Mutating a minibinder against a halobacterial UspA domain protein

The binder covers a surface of the UspA domain protein from Halobacteria that comprises the last β-strand, parts of the neighboring helices and the amino terminus. The strand offers backbone hydrogen bonds, while the side chains around it form a nonpolar patch with a polar rim.

Target sequence: MYTRILIPTDGSEGATLAAKQGVDLAKTYDSALHVIHVVDLHPPYTEVDLERLYAAFEKAGQEAIDEAVDQAEAAGVCSIEATILEGSPAIAILEYADKHDIDLIVMGTHGRRGIRRYLIGSVAERVVRLASVPVLTVRMSNDPPSIDP

Starting binder, 92 residues: NEESEENEEEADEQSEAAVELAKKAIESLIDSKDDNLELSVYFPAKHLSRVLAEVVEYMGEIKADLLMIVEEKDGIARITLRKKGGKKDEKQ

Predicted structure:
Amino acid sequence: MYTRILIPTDGSEGATLAAKQGVDLAKTYDSALHVIHVVDLHPPYTEVDLERLYAAFEKAGQEAIDEAVDQAEAAGVCSIEATILEGSPAIAILEYADKHDIDLIVMGTHGRRGIRRYLIGSVAERVVRLASVPVLTVRMSNDPPSIDP
Amino acid sequence: NEESEENEEEADEQSEAAVELAKKAIESLIDSKDDNLELSVYFPAKHLSRVLAEVVEYMGEIKADLLMIVEEKDGIARITLRKKGGKKDEKQ
Repeated sequence: MYTRILIPTDGSEGATLAAKQGVDLAKTYDSALHVIHVVDLHPPYTEVDLERLYAAFEKAGQEAIDEAVDQAEAAGVCSIEATILEGSPAIAILEYADKHDIDLIVMGTHGRRGIRRYLIGSVAERVVRLASVPVLTVRMSNDPPSIDP
Repeated sequence: NEESEENEEEADEQSEAAVELAKKAIESLIDSKDDNLELSVYFPAKHLSRVLAEVVEYMGEIKADLLMIVEEKDGIARITLRKKGGKKDEKQ
């Protein structure tokens, strides 16, 4: 059914959970697995530190990718592609999915700045609203559902 | 007519993909050791009636005891699935 599965990761706990589920699905369907990280350079940073900051973000992104790839290899997923992208995360995810004929996106509900009062973060919300393919989101529900006071 | 048939065939494939994803999410939850795992399937709301009917039938067939929350907003359906919790206090 699913031949190409995309796992966007930002190294968050939510992304790690999503990677576990996406790897299991890729094993089940014998899918090609795509793991991406988007370096978001929309920062309040000074010009002097941009090269060092980019290198740090890229290194962290590569570590997040390596963790997901290691999981996939250990599970026996045969086709794994891993890529670091630059840009706005939701847009980059959607463009990648379209360009590579991804037929399933598996992601966490919140990134590094997630707000627990909302069930879904802004990147995931944009992806689910704009994706032309199914999206599976993953989280741990240790706390009560979010409620507005 | 040919365009109409192609559109219906494409819509059937989309709804069938969403049904398969939801069934797989149910299986993943049953097999998971994590009682707090929550999976949400998003798909176009125009497919909600079919997807929901097939998911409920499937859960009945395998006697799945899962909590299911169904929501729709802005043309997007969301089916959220998790285990019906035993109290976490009992697990320490």

The binder's first strand and the loop before it pair with the target from Val135 to Ser141, and its first helix lies across target Tyr2, Leu25 and Leu104. All structures and binding outcomes here are computed, not measured. Each variant is made from the best design so far, called the baseline, and compared with it.

1. L39K+I76L alters binder Leu39, which rests against target Gln21 and Val138 from the first strand, and Ile76, which meets target Arg129 from the third. The prediction is that binding is sharply down, and the baseline stands. The variant cannot be placed reliably on the target. A lysine charge in a partly nonpolar site is a plausible cause, but the mutations are not tested separately.

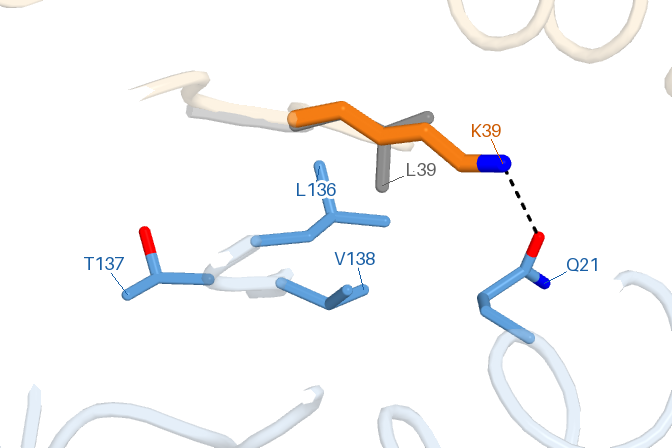
L39K is shown near target Gln21 and Val138, with the old side chain gray, the new one orange and target residues blue, as in every close-up. Dashes in these pictures mark polar contacts in a single prediction; the discussion ignores those that don't recur across predictions.

2. S28A removes a hydroxyl from the binder's first helix, where Ser28 grazes target Gln21 and Asp24. Against the baseline, the variant is predicted to bind more weakly and is dropped. Alanine still brushes Gln21, while binder Asn36 loses a hydrogen bond to target Ser141 and contact with Asn142. These distant losses may reflect a small shift in how the binder sits.

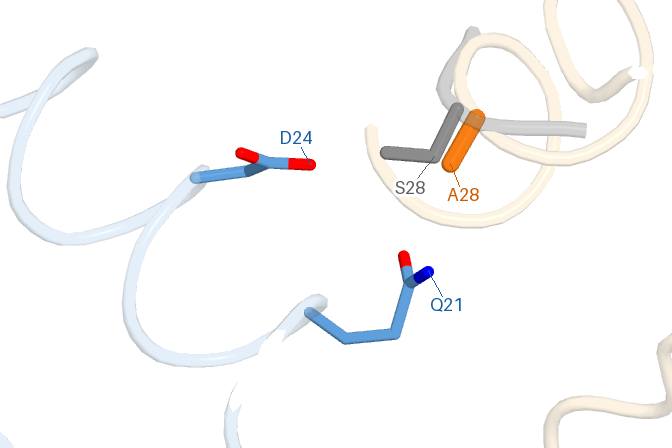
S28A is shown beside target Gln21 and Asp24.

3. L39T+R78I replaces binder Leu39, against target Gln21 and Val138, and third-strand Arg78, which only just reaches target Leu119. The variant is predicted to be strongly affinity-lowering and is discarded. No dependable bound structure emerges. Threonine, shorter and more polar, may fill the leucine site poorly, although R78I could also contribute.

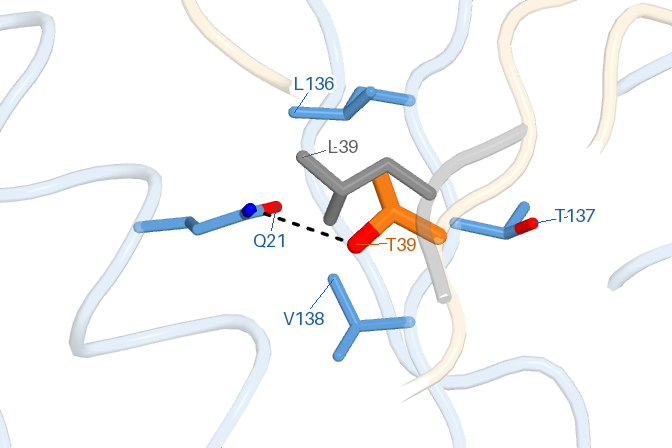
L39T is shown with target Gln21, Leu136, Thr137 and Val138.

4. R82I changes binder Arg82, a third-strand residue in marginal contact with target Ser141. With this mutation included, the binder is expected to fall far short of the baseline, so arginine stays. The variant has no well-defined position on the target. So slight a contact does not explain the loss, which might instead involve the binder's own fold.

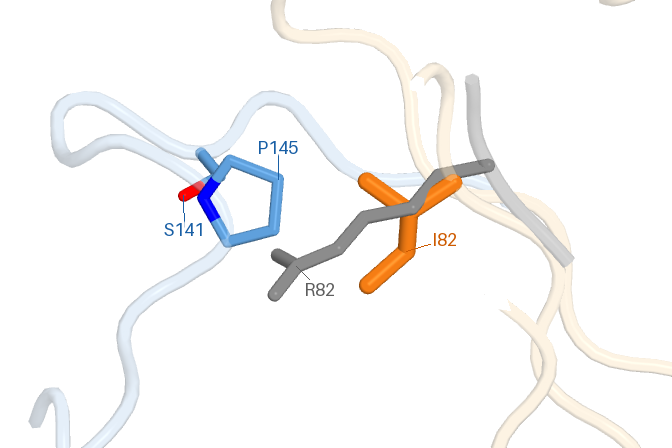
R82I is shown near target Ser141 and Pro145.

5. K24H replaces binder Lys24, which extends from the first helix over target Leu25, Thr28 and Tyr29. The mutation makes predicted binding far better and enters the baseline. His24 lies against target Asp24 and Leu25. Its compact polar ring probably suits this boundary between polar and nonpolar surface better than a long, flexible lysine.

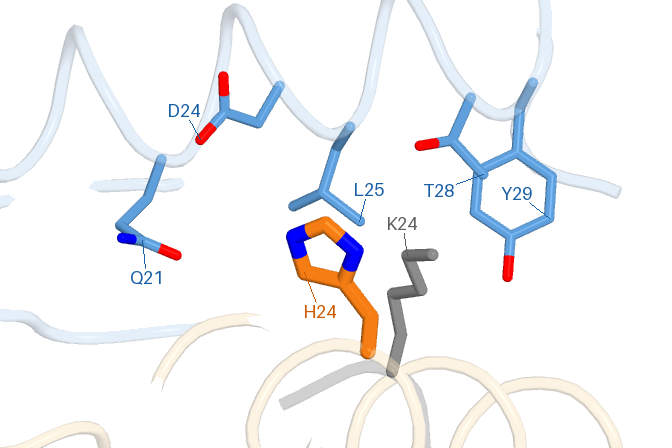
K24H is shown against target Gln21, Asp24, Leu25, Thr28 and Tyr29.

6. A17S+D34Y alters binder Ala17 in the first helix, which touches target Tyr2 and hydrogen-bonds to it through the backbone, and loop residue Asp34, which contacts target Met140. The pair improves computed binding, and both mutations are carried forward. Ser17 keeps the hydrogen bond but not the packing, Tyr34 rests on Met140, and binder Leu21 gains a backbone hydrogen bond to Tyr2. An aromatic ring should suit methionine better than a carboxylate does, but neither mutation can be credited alone.

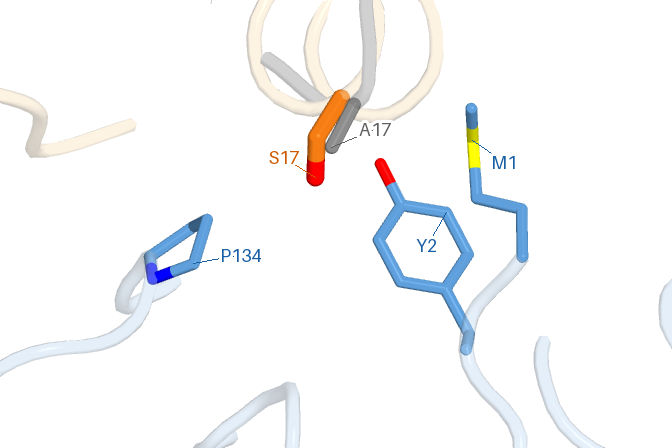
A17S is shown with target Met1, Tyr2 and Pro134.

7. E20D shortens binder Glu20, a first-helix residue lying against target Met1 and Tyr2. Predicted binding is down, and glutamate is retained. Asp20 loses that packing and merely skims target Tyr29, while binder Ser17 and Leu21 rearrange their contacts with Tyr2. The charge is unchanged, so shorter reach or aspartate's lower helix propensity is the likelier cause.

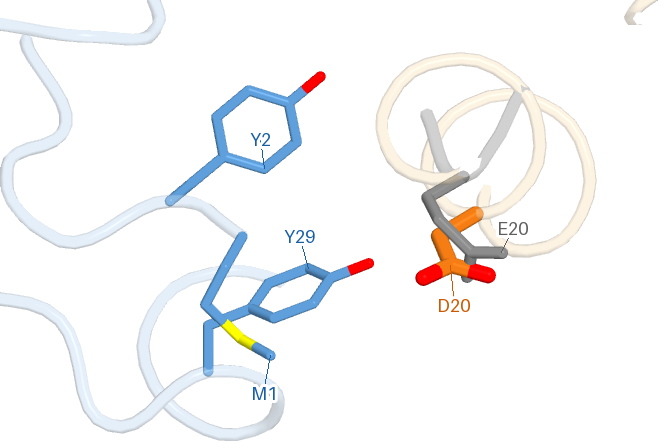
E20D is shown near target Met1, Tyr2 and Tyr29.

8. Y42L replaces binder Tyr42 in the first strand, which contacts target Val128, Val135 and Thr137 and pairs with the Val135 backbone. Variant and baseline are predicted to bind about equally, so tyrosine remains. Leu42 keeps only the backbone pairing, but binder Pro44 now meets target Val128 and Ser132, and binder Ile76 also reaches Val128. These neighbors may compensate for the missing ring.

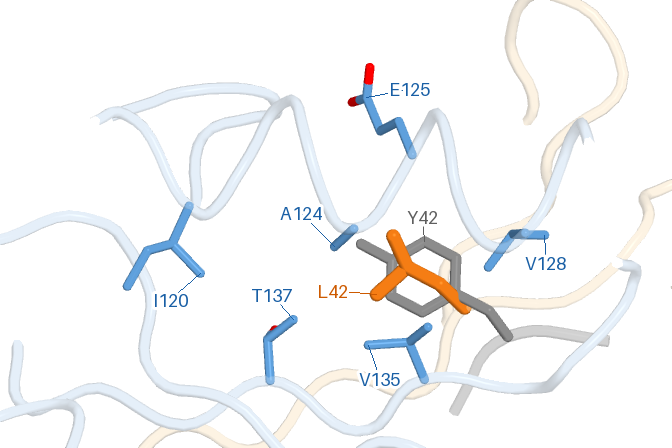
Y42L is shown with target residues including Val128, Val135 and Thr137.

9. L39V puts a smaller nonpolar residue in place of binder Leu39, which spans target Gln21 and Val138. The variant is modelled as affinity-lowering and is set aside. Val39 touches target Leu136 instead, and hydrogen bonds shift around target Tyr2 and Ser141. Hydrophobicity alone seems insufficient here, since valine branches close to the backbone and lacks leucine's reach.

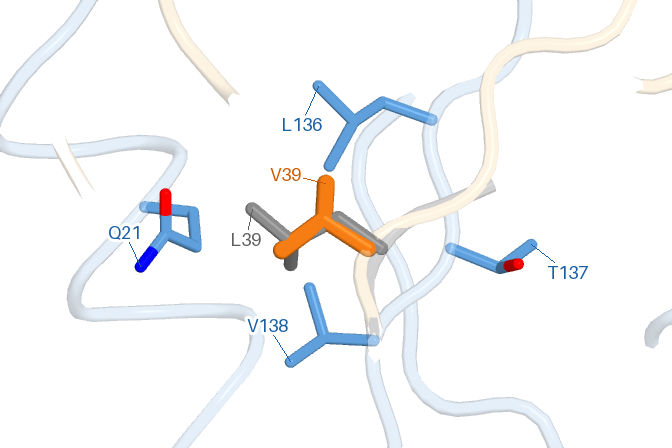
L39V is shown among target Gln21, Leu136, Thr137 and Val138.

10. L21Y+L37E changes binder Leu21, which nestles against target Leu25, Leu104 and Leu136 and makes a backbone hydrogen bond to Tyr2, and first-strand Leu37, which contacts target Met140. With both included, the binder is expected to underperform the baseline by a wide margin, and neither is kept. The bound arrangement is too uncertain to describe. Tyrosine may crowd the leucine cluster, glutamate may be a poor partner for methionine, or both.

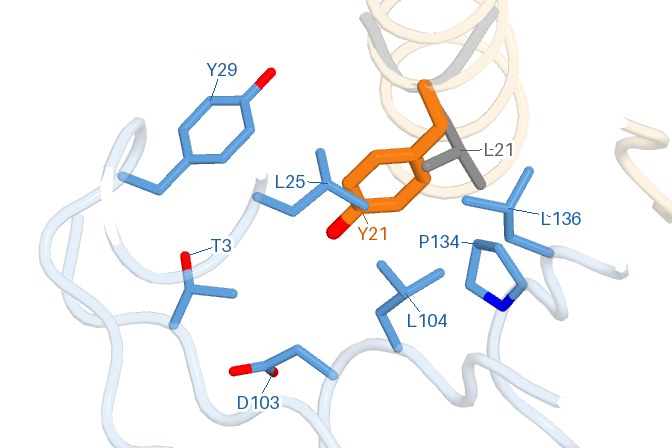
L21Y is shown with target residues including Leu25, Leu104 and Leu136.

11. H24A+R82H replaces binder His24, which in the current baseline hydrogen-bonds to target Gln21 as well as touching Asp24 and Leu25, and Arg82, at the edge of target Ser141. Together the mutations make predicted binding far worse and are rejected. Ala24 only grazes target Leu25 and Tyr29, and His82 has no consistent partner. Loss of the ring at position 24 is a reasonable explanation, but position 82 is also sensitive, as R82I indicates.

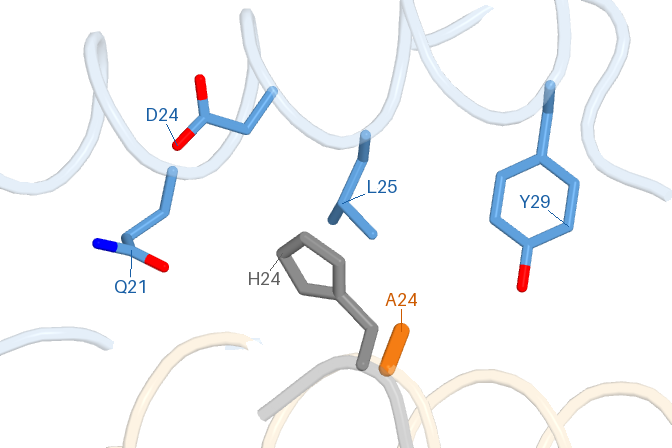
H24A is shown beside target Gln21, Asp24, Leu25 and Tyr29.

12. S28A+D89L changes binder Ser28, now hydrogen-bonded to target Gln21, and Asp89, a loop residue with no lasting target contact. The pair leaves computed binding essentially alone, and the baseline is unchanged. Ala28 lightly touches Gln21, and Leu89 stays unengaged. Because S28A alone is unfavorable in variant 2, either the intervening mutations or D89L may offset its cost.

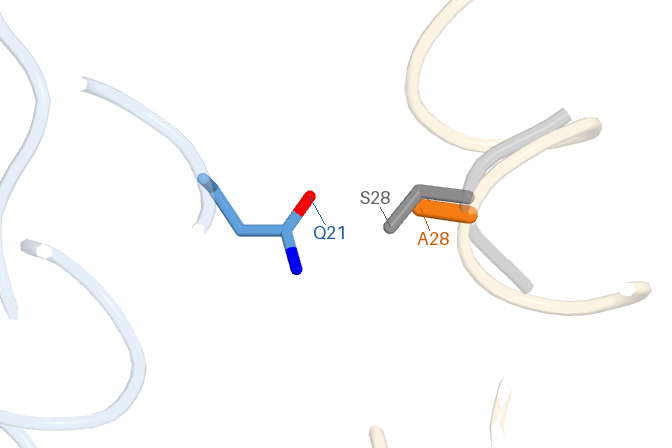
S28A is shown next to target Gln21.

13. L21E+N36S alters binder Leu21, in the target's leucine cluster, and loop residue Asn36, which touches target Met140, pairs with the Ser141 backbone and hydrogen-bonds to Asn142. Predicted binding is steeply down, so the variant is dropped. It yields no trustworthy complex. Burying a carboxylate among leucines is probably costly, though the shorter side chain at position 36 may add to the loss.

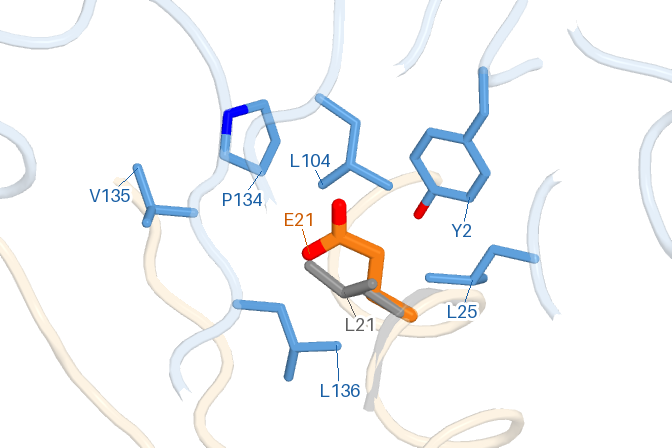
L21E is shown near target Leu25, Leu104 and Leu136, with the variant superimposed on the earlier design's pose.

14. A18L+S49P changes binder Ala18, which scarcely reaches target Tyr2 from the first helix, and Ser49, a second-helix residue without a regular target partner. Compared with the baseline, the variant is predicted to bind more tightly, and it becomes the new baseline. Leu18 settles against target Pro134, while Pro49 remains unengaged. Binder Ser17 and Leu21 gain packing with Tyr2, although Leu21 gives up its hydrogen bond there and its contact with target Leu136. Added nonpolar contact may explain the gain, but an effect of proline on the binder's shape cannot be excluded.

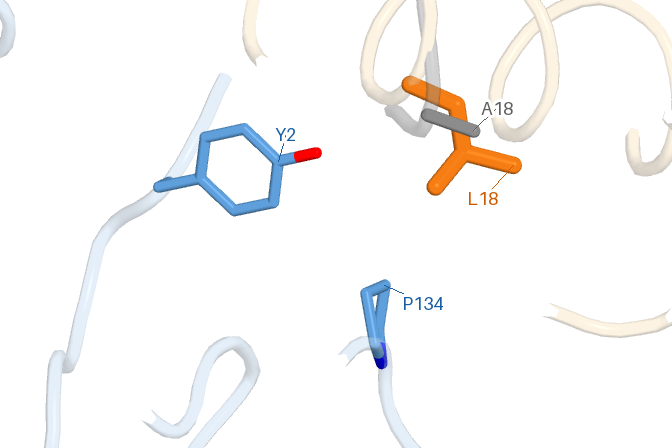
A18L is shown with target Tyr2 and Pro134.

15. S17H+D35F replaces binder Ser17, which touches target Tyr2 and makes a backbone hydrogen bond to it, and Asp35, a loop residue lacking a stable target contact. The variant is predicted to be roughly affinity-preserving and is not adopted. His17 retains the Tyr2 interactions, lies against target Met1 and hydrogen-bonds to its backbone, while Phe35 finds no consistent partner. The extra contacts may be worth little because chain ends tend to be mobile.

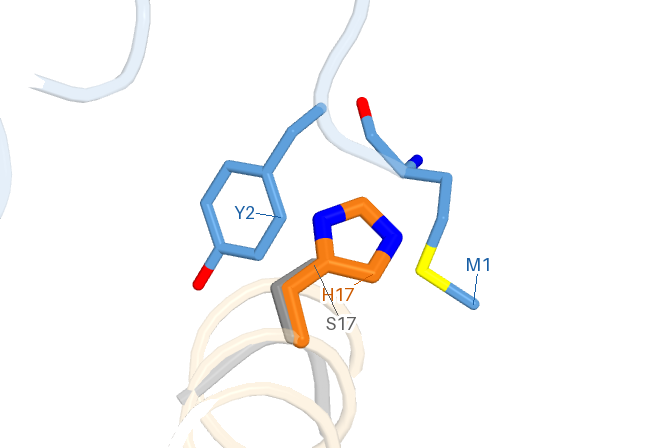
S17H is shown beside target Met1 and Tyr2.

16. D35N+L67K changes binder Asp35 in the loop and Leu67 in the second strand, neither of which regularly touches the target. The pair leaves modelled binding about the same, and the baseline holds. Neither new residue engages the target, which probably accounts for the result, although binder Glu20 loses contact with target Met1.

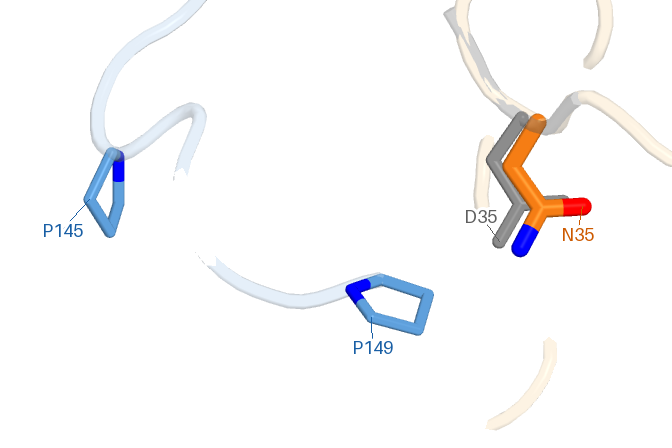
D35N is shown with target Pro145 and Pro149.

The best design overall is variant 14, which carries A17S+A18L+K24H+D34Y+S49P. It is predicted to bind far better than the starting binder, and its interface is modelled with confidence.

Final binder: NEESEENEEEADEQSESLVELAKHAIESLIDSKYDNLELSVYFPAKHLPRVLAEVVEYMGEIKADLLMIVEEKDGIARITLRKKGGKKDEKQ

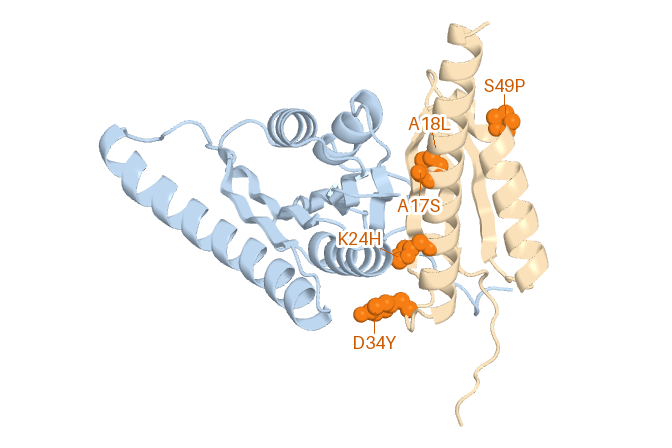
The whole final complex is shown with the target pale blue, the binder pale orange and side chains that differ from the start as orange spheres.

For this target, the predictions favor a binder that extends the β-sheet, with binder Asn36, Glu38, Ser40 and Tyr42 pairing through their backbones with target Ser141, Arg139, Thr137 and Val135. Glu38 adds a salt bridge to Arg139. Binder position 39 is best served by leucine, which reaches target Gln21 and Val138, whereas position 42 accepts tyrosine or leucine.

On the binder's first helix, the predictions favor histidine at 24 against target Asp24 and Leu25, the clearest gain from a single mutation. They also favor leucine at 21 in the nonpolar patch, glutamate over aspartate at 20 and, less firmly, serine at 28. Binder Leu18 against target Pro134 and binder Tyr34 against target Met140 belong to favorable pairs, although their separate contributions are unknown.

The mutations to avoid are those that shorten Leu39 or put isoleucine in place of Arg82. Polar or charged residues at 39, bulky or charged residues at 21 and alanine at 24 also appear unfavorable, but that evidence comes only from double mutants.